Engineer: How does an antibody hold a surface where acidic side chains sit among hydrophobic ones, across helices and loops? The target is Rpo4, a subunit of DNA-directed RNA polymerase from Thermoplasma.

Target sequence: MTMEKKYISIPEVIDLLSNRENLTDLEKENLAYAEKFARIDPKAIKKVREDILSIVDMPEKALVKILDLKPETPGELTAILSTYGVMISDENLNALTDYLKKLRF

Starting antibody Fv: VH: EVQLVQSGAEVKKPGESLKISCKGSGYTFGINNIGWVRQMPGKGLEWMGIIYFVINDARYSPSFQGQVTISADKSITTAYLQWSSLKASDTAMYYCAREKLGTRGFRIYWGQGTLVTVSS VL: DIVMTQTPLSSPVTLGQPASISCRSSQSLVGLNGDNGLSWLQQRPGQPPRLLIYKASDRFSGVPDRFSGSGAGTDFTLKISRVEAEDVGVYYCMQNFKSPITFGGGTKVEIK

Analyst: All structures and binding outcomes here are computed predictions, with nothing measured. H: and L: mark the antibody's heavy and light chains, and target residues have no prefix. Numbering is sequential along each chain.

Engineer: What does H:R104G+L:D35E do, in CDR-H3 and CDR-L1?

Analyst: It is predicted to be neutral, so the start remains the current lead. Glycine gives up the arginine's faint contact with D57, and the longer glutamate only grazes M87, where aspartate rested against it. H:N32 also loses its contacts with S54. The contacts don't explain why these losses cost so little.

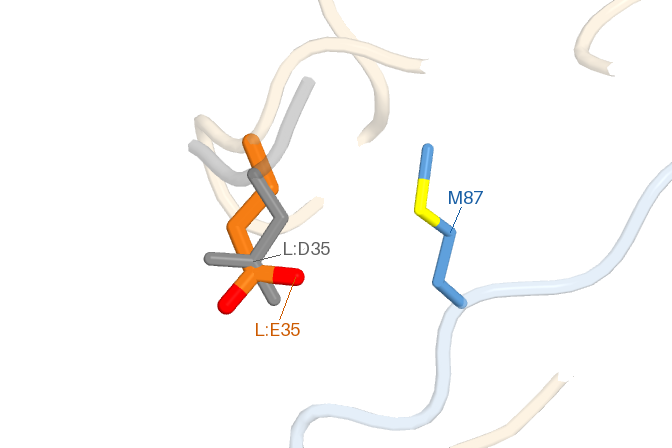
L:D35E beside M87, with the old side chain gray, the new one orange and the target blue. The close-ups each come from a single predicted structure, whose polar contacts are dashed; the text counts only contacts that most of the models share.

Engineer: And L:N33Y+L:F97Y, in CDR-L1 and CDR-L3?

Analyst: Computed binding goes down. In the lead, L:N33 brushes the loop at G85, V86 and M87, while L:F97 lies against M87. The mutant cannot be placed reliably, so crowding around that methionine is only a possibility.

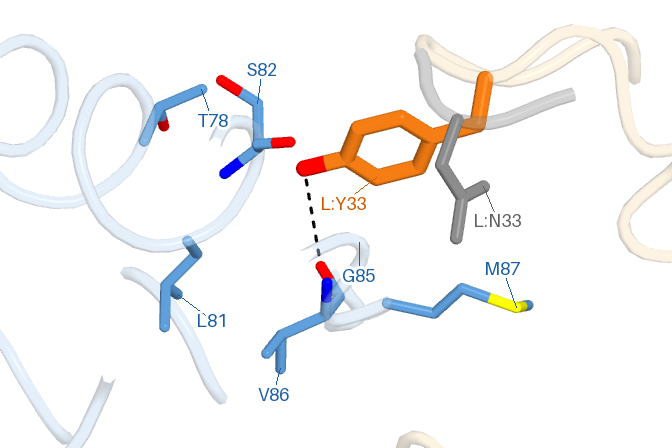
L:N33Y with S82, G85, V86 and M87.

Engineer: What about H:G102D+L:K98N, in the two CDR3 loops?

Analyst: This is a poorer predicted binder, with no dependable pose. H:G102 sits lightly against V56, D57 and M87, and L:K98 just reaches D90. Adding an acid near one aspartate and removing a positive charge near another could both be unfavorable.

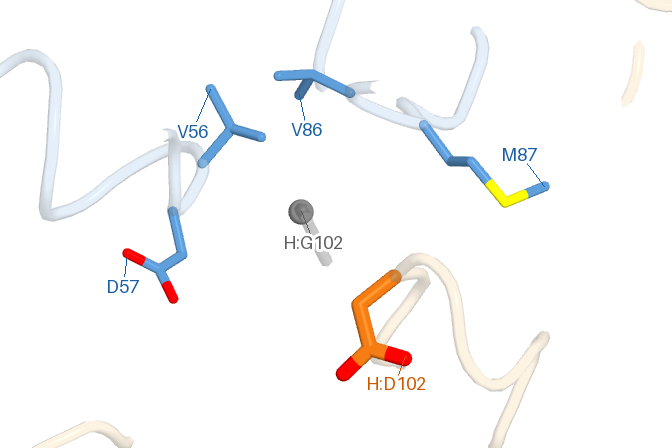
H:G102D with V56, D57, V86 and M87.

Engineer: How does H:Y52N+L:N36Y fare, in CDR-H2 and CDR-L1?

Analyst: It is predicted to bind worse. H:Y52 lies against I55, E91, N92 and A95 and hydrogen-bonds to N92, whereas L:N36 only skims M87. The new contacts are uncertain. Asparagine probably cannot fill the ring's space, though either mutation could contribute.

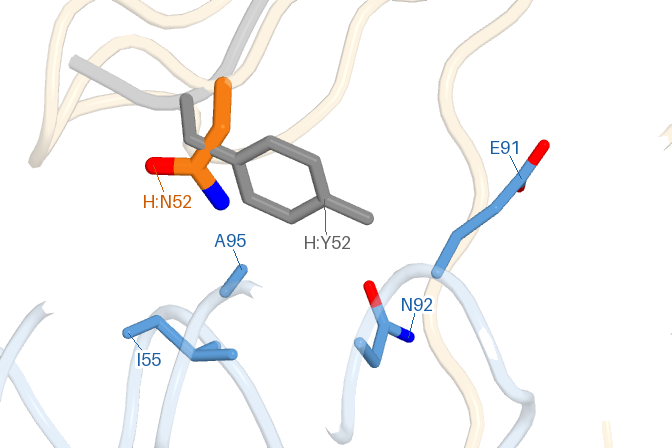
H:Y52N with I55, E91, N92 and A95.

Engineer: And L:N33F by itself?

Analyst: That is predicted to be deleterious. A small polar residue at the edge of G85, V86 and M87 becomes a large ring, and no clear pose emerges. Together with the tyrosine mutant, this suggests that aromatic bulk fits poorly here.

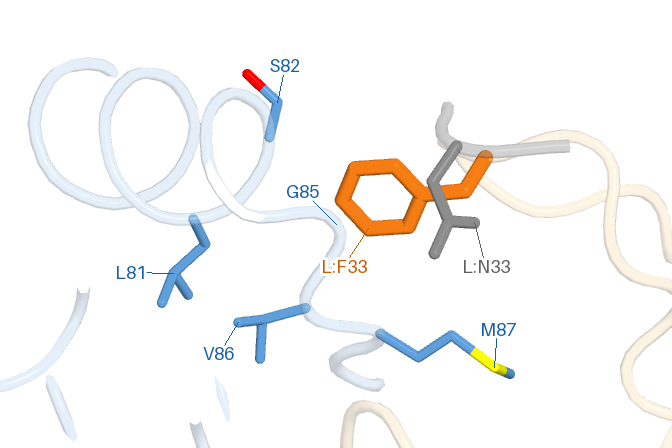
L:N33F with S82, G85, V86 and M87.

Engineer: What happens with L:F97N+L:S99K, both in CDR-L3?

Analyst: Computed binding falls. The mutant removes a ring from M87 and puts a long cation in place of the serine whose backbone hydrogen-bonds to D90. Its geometry is unresolved, and the two effects cannot be separated.

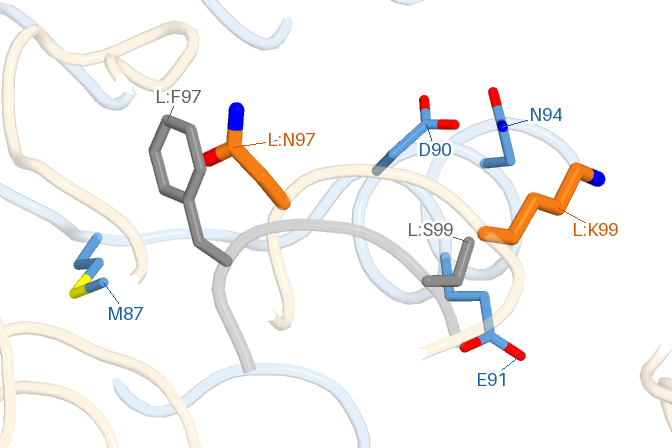
L:F97N+L:S99K with M87, D90, E91 and N94.

Engineer: And H:I50R+L:S99D, in CDR-H2 and CDR-L3?

Analyst: It is a poorer predicted binder, so the start still leads. H:I50 rests against E91, where arginine might seem complementary, but no trustworthy pose supports a salt bridge. Arginine may be too large, or the new aspartate may repel D90 and E91.

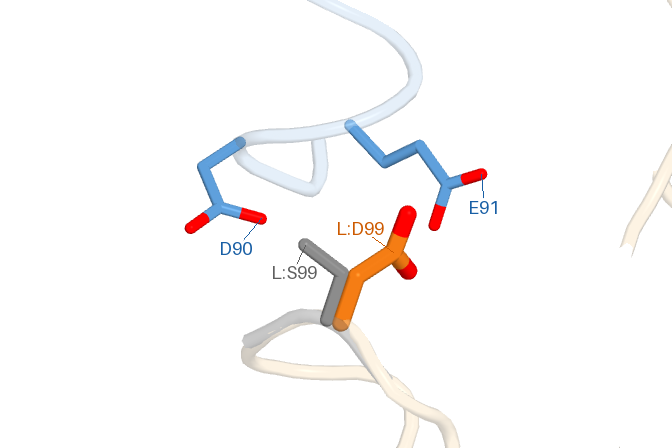
L:S99D laid onto the earlier design's pose, with D90 and E91.

Engineer: How about L:G31F+L:F97L, in CDR-L1 and CDR-L3?

Analyst: Computed binding goes up, and this becomes the current lead. Where glycine had no stable contact, L:F31 covers M87 and I88. L:L97 trades the old ring's contact with M87 for a backbone-to-backbone hydrogen bond with D90, while H:N32 loses its bond to S54. Supplying the ring from CDR-L1 may cover the hydrophobic loop and free CDR-L3 to settle, but neither mutation is isolated.

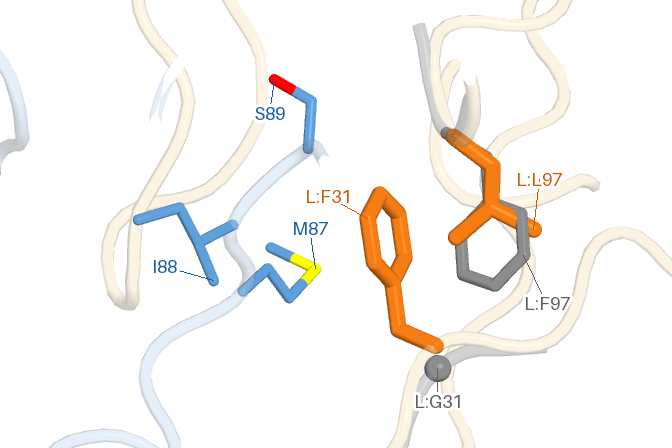
L:G31F+L:F97L with M87, I88 and S89.

Engineer: What does H:Y52S+L:D35W do on that background?

Analyst: It is predicted to bind far worse. Serine removes the ring that spans I55, E91, N92 and A95, and tryptophan adds bulk where L:D35 meets M87. A cavity and a clash are both plausible, although the mutant's placement is uncertain.

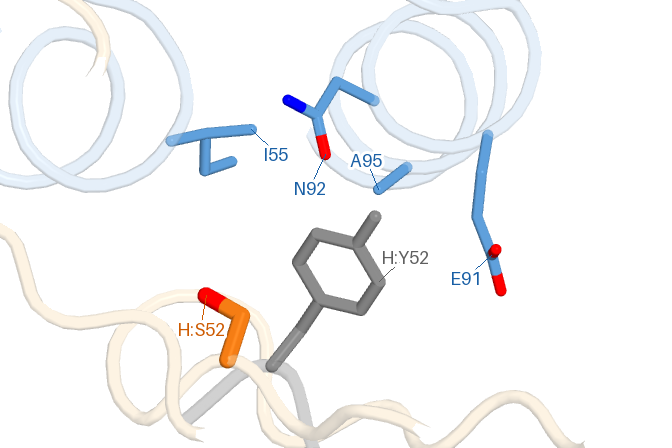
H:Y52S laid onto the earlier design's pose, with I55, E91, N92 and A95.

Engineer: And L:V30L, in CDR-L1?

Analyst: Computed binding is about unchanged, and the mutation is not kept. Neither side chain makes a lasting contact with the target, which probably explains the tolerance. L:N33 does settle against G85, without evident benefit.

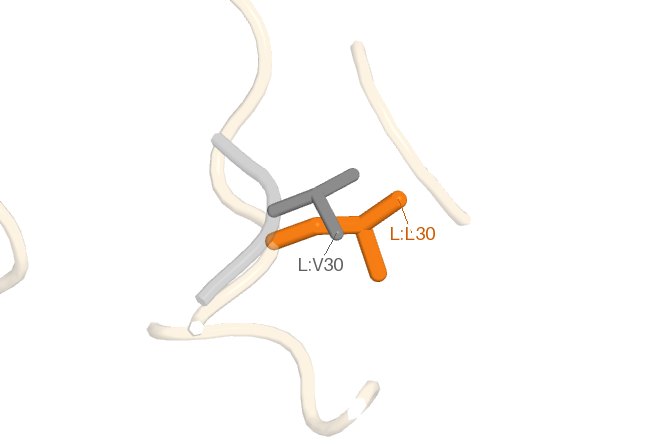
L:V30L, with no target residue close enough to be drawn.

Engineer: What about H:R107S+L:S99R, in the CDR3 loops?

Analyst: The pair is predicted to be strongly deleterious. In the current lead, H:R107 forms a salt bridge with D57. L:S99 keeps its backbone bond to D90 and also touches and hydrogen-bonds to E91. No reliable pose remains, perhaps because a charge pair disappears while a snug serine site is overfilled.

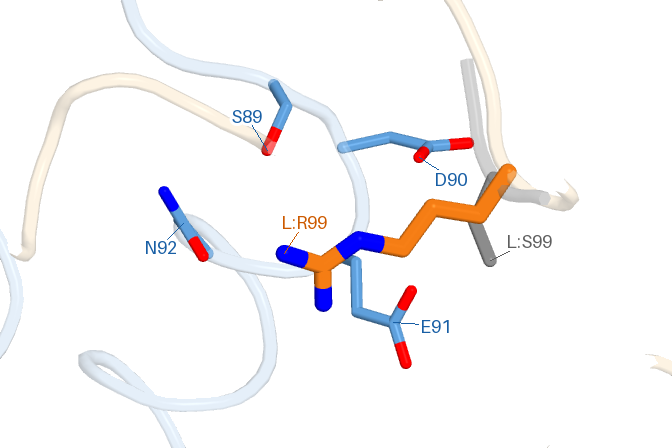
L:S99R laid onto the earlier design's pose, with S89, D90, E91 and N92.

Engineer: And H:R104N+L:S99H?

Analyst: This mutant is predicted to bind worse. H:R104 now lies against D57 in a salt bridge, which neutral asparagine cannot make. Histidine may also be too bulky to reproduce serine's contacts with D90 and E91, but its position is unclear.

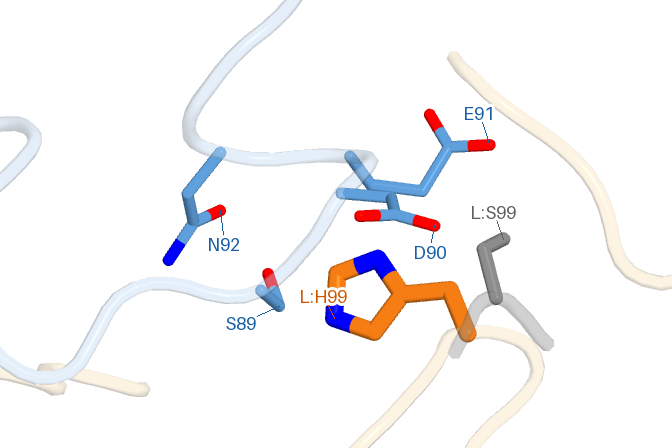
L:S99H with S89, D90, E91 and N92.

Engineer: How does L:D35S+L:S99R compare?

Analyst: Computed binding drops, with no settled pose. Serine shortens a side chain that meets M87, and arginine replaces the small partner of D90 and E91. Positive charge near those acids is evidently insufficient in this combination.

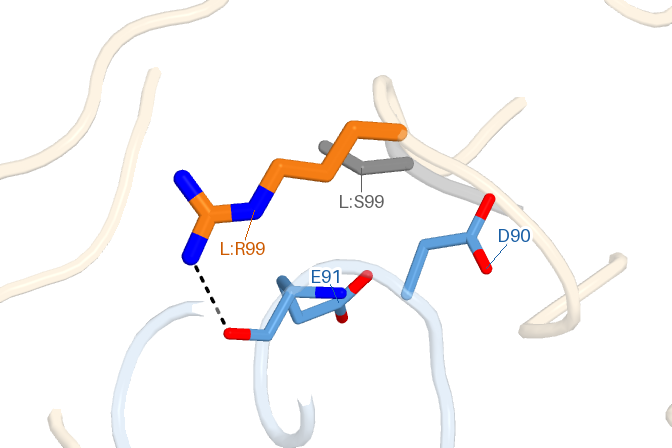
L:S99R with D90 and E91.

Engineer: What about H:Y52I+L:N33Y?

Analyst: It is a far poorer predicted binder. Isoleucine is hydrophobic but lacks tyrosine's flat ring and a hydroxyl to offer N92. L:N33, which grazes G85 and M87, again becomes aromatic. Both could hurt, and the structure is too uncertain to apportion blame.

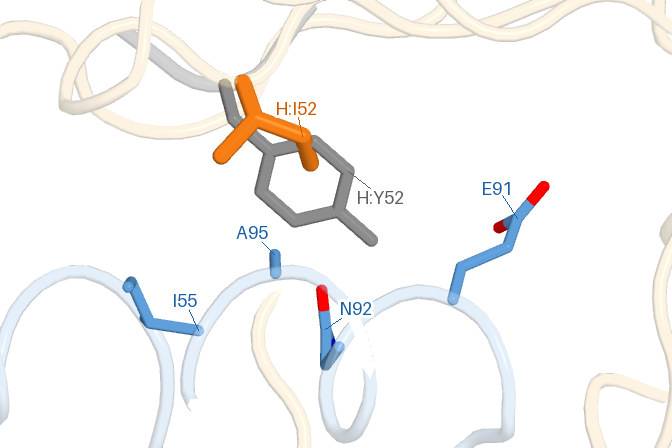
H:Y52I with I55, E91, N92 and A95.

Engineer: And L:F31I+L:K55D, in CDR-L1 and CDR-L2?

Analyst: Computed binding goes down sharply. L:F31 covers M87 and I88, and L:K55 also leans on M87. The replacements cannot be placed with confidence, but a branched isoleucine and a short acid may leave the methionine poorly enclosed.

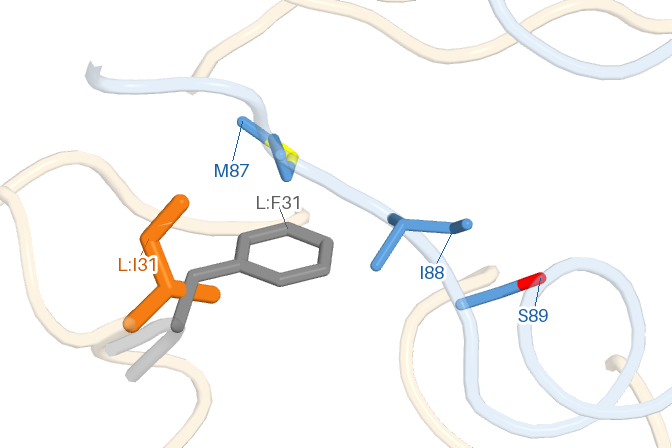
L:F31I with M87, I88 and S89.

Engineer: What does H:Y52N do alone?

Analyst: It is predicted to bind far worse, so the lead stays. No convincing pose replaces the tyrosine's contacts with I55, E91, N92 and A95. This isolates the position and suggests that hydrogen-bonding ability without the ring's reach and surface is not enough.

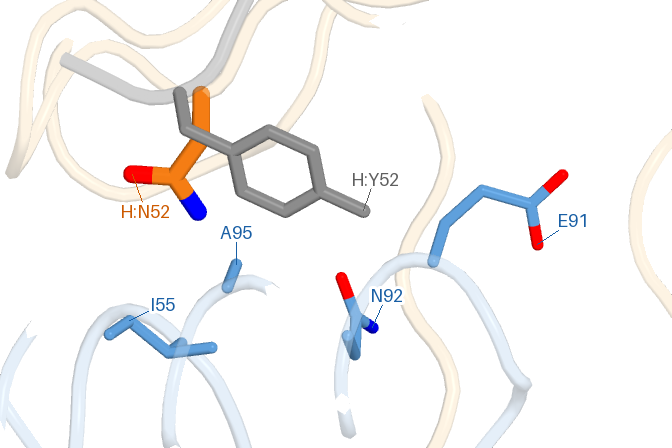
H:Y52N with I55, E91, N92 and A95.

Engineer: And H:T103H+L:L32T, in CDR-H3 and CDR-L1?

Analyst: The pair is predicted to be beneficial, and both are carried forward. H:T103 rested on P59, G85 and V86. Histidine lies along D57, M58, P59 and V86, hydrogen-bonds to the backbones of D57 and M58, and pairs its own backbone with that of D57. L:L32T merely swaps a faint contact with T78 for one with S82. Elsewhere, H:N32 regains its bond to S54 and L:N33 meets G85. Histidine's fit to the loop backbone is a plausible cause, though it is not tested alone.

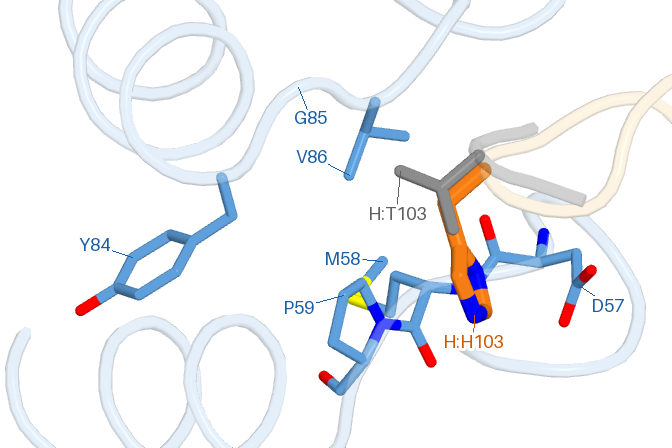
H:T103H with D57, M58, P59, G85 and V86.

Engineer: What about H:N32G, in CDR-H1?

Analyst: It is a better predicted binder and becomes the current lead. Asparagine touched and hydrogen-bonded to S54, which glycine hardly reaches. However, H:F29 now meets L53, and H:R98 bonds to the backbone of S54, while H:H103 loses V86 and L:N33 loses G85. Removing the side chain may let its neighbors sit better against the helix.

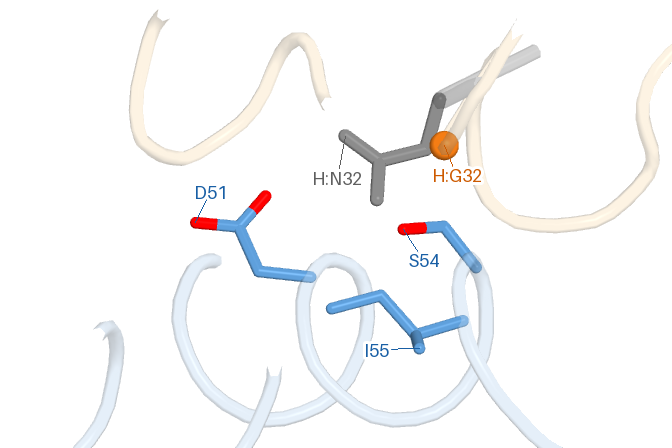
H:N32G with D51, S54 and I55.

Engineer: Which design comes out best overall?

Analyst: The one carrying H:N32G+H:T103H+L:G31F+L:L32T+L:F97L. It is predicted to bind far better than the start, with moderate confidence in the modelled interface.

Its sequence: VH: EVQLVQSGAEVKKPGESLKISCKGSGYTFGIGNIGWVRQMPGKGLEWMGIIYFVINDARYSPSFQGQVTISADKSITTAYLQWSSLKASDTAMYYCAREKLGHRGFRIYWGQGTLVTVSS VL: DIVMTQTPLSSPVTLGQPASISCRSSQSLVFTNGDNGLSWLQQRPGQPPRLLIYKASDRFSGVPDRFSGSGAGTDFTLKISRVEAEDVGVYYCMQNLKSPITFGGGTKVEIK

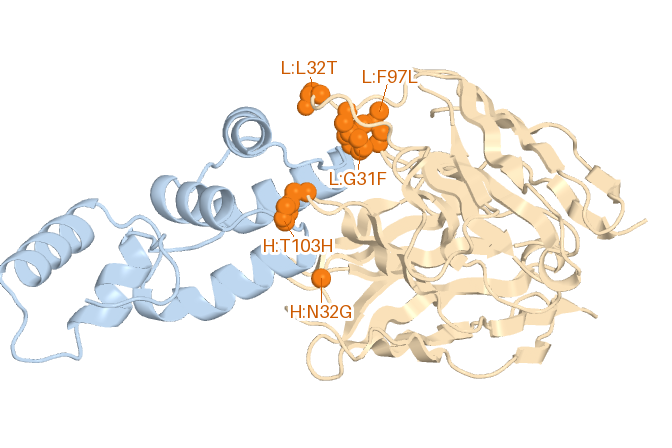
The whole final complex, with the target pale blue, the binder pale orange and side chains that differ from the start as orange spheres.

Engineer: So what does this target want from a binder?

Analyst: The predictions favor tyrosine at H:52, against E91, N92 and A95, with hydrophobic H:V54 and H:I55 nearby on Y99. They favor enclosing M87 with aromatic L:F31, supported by H:L101, L:D35 and L:K55.

The acidic residues call for different treatment. D57 takes positive partners, H:K100 and H:R107, and D98 pairs with H:R59. D90 is instead held by backbone hydrogen bonds from L:L97 and L:S99, with that small serine also bonding to E91. Histidine at H:103 appears to suit the loop from D57 to P59, and glycine is favored over asparagine at H:32, beside S54.

The clearest things to avoid are losing the H:Y52 ring and putting an aromatic residue at L:33. On evidence from paired mutations only, the predictions also disfavor large or charged residues at L:99, an acid at H:102, removing the H:R107 charge, and thinning the cover around M87.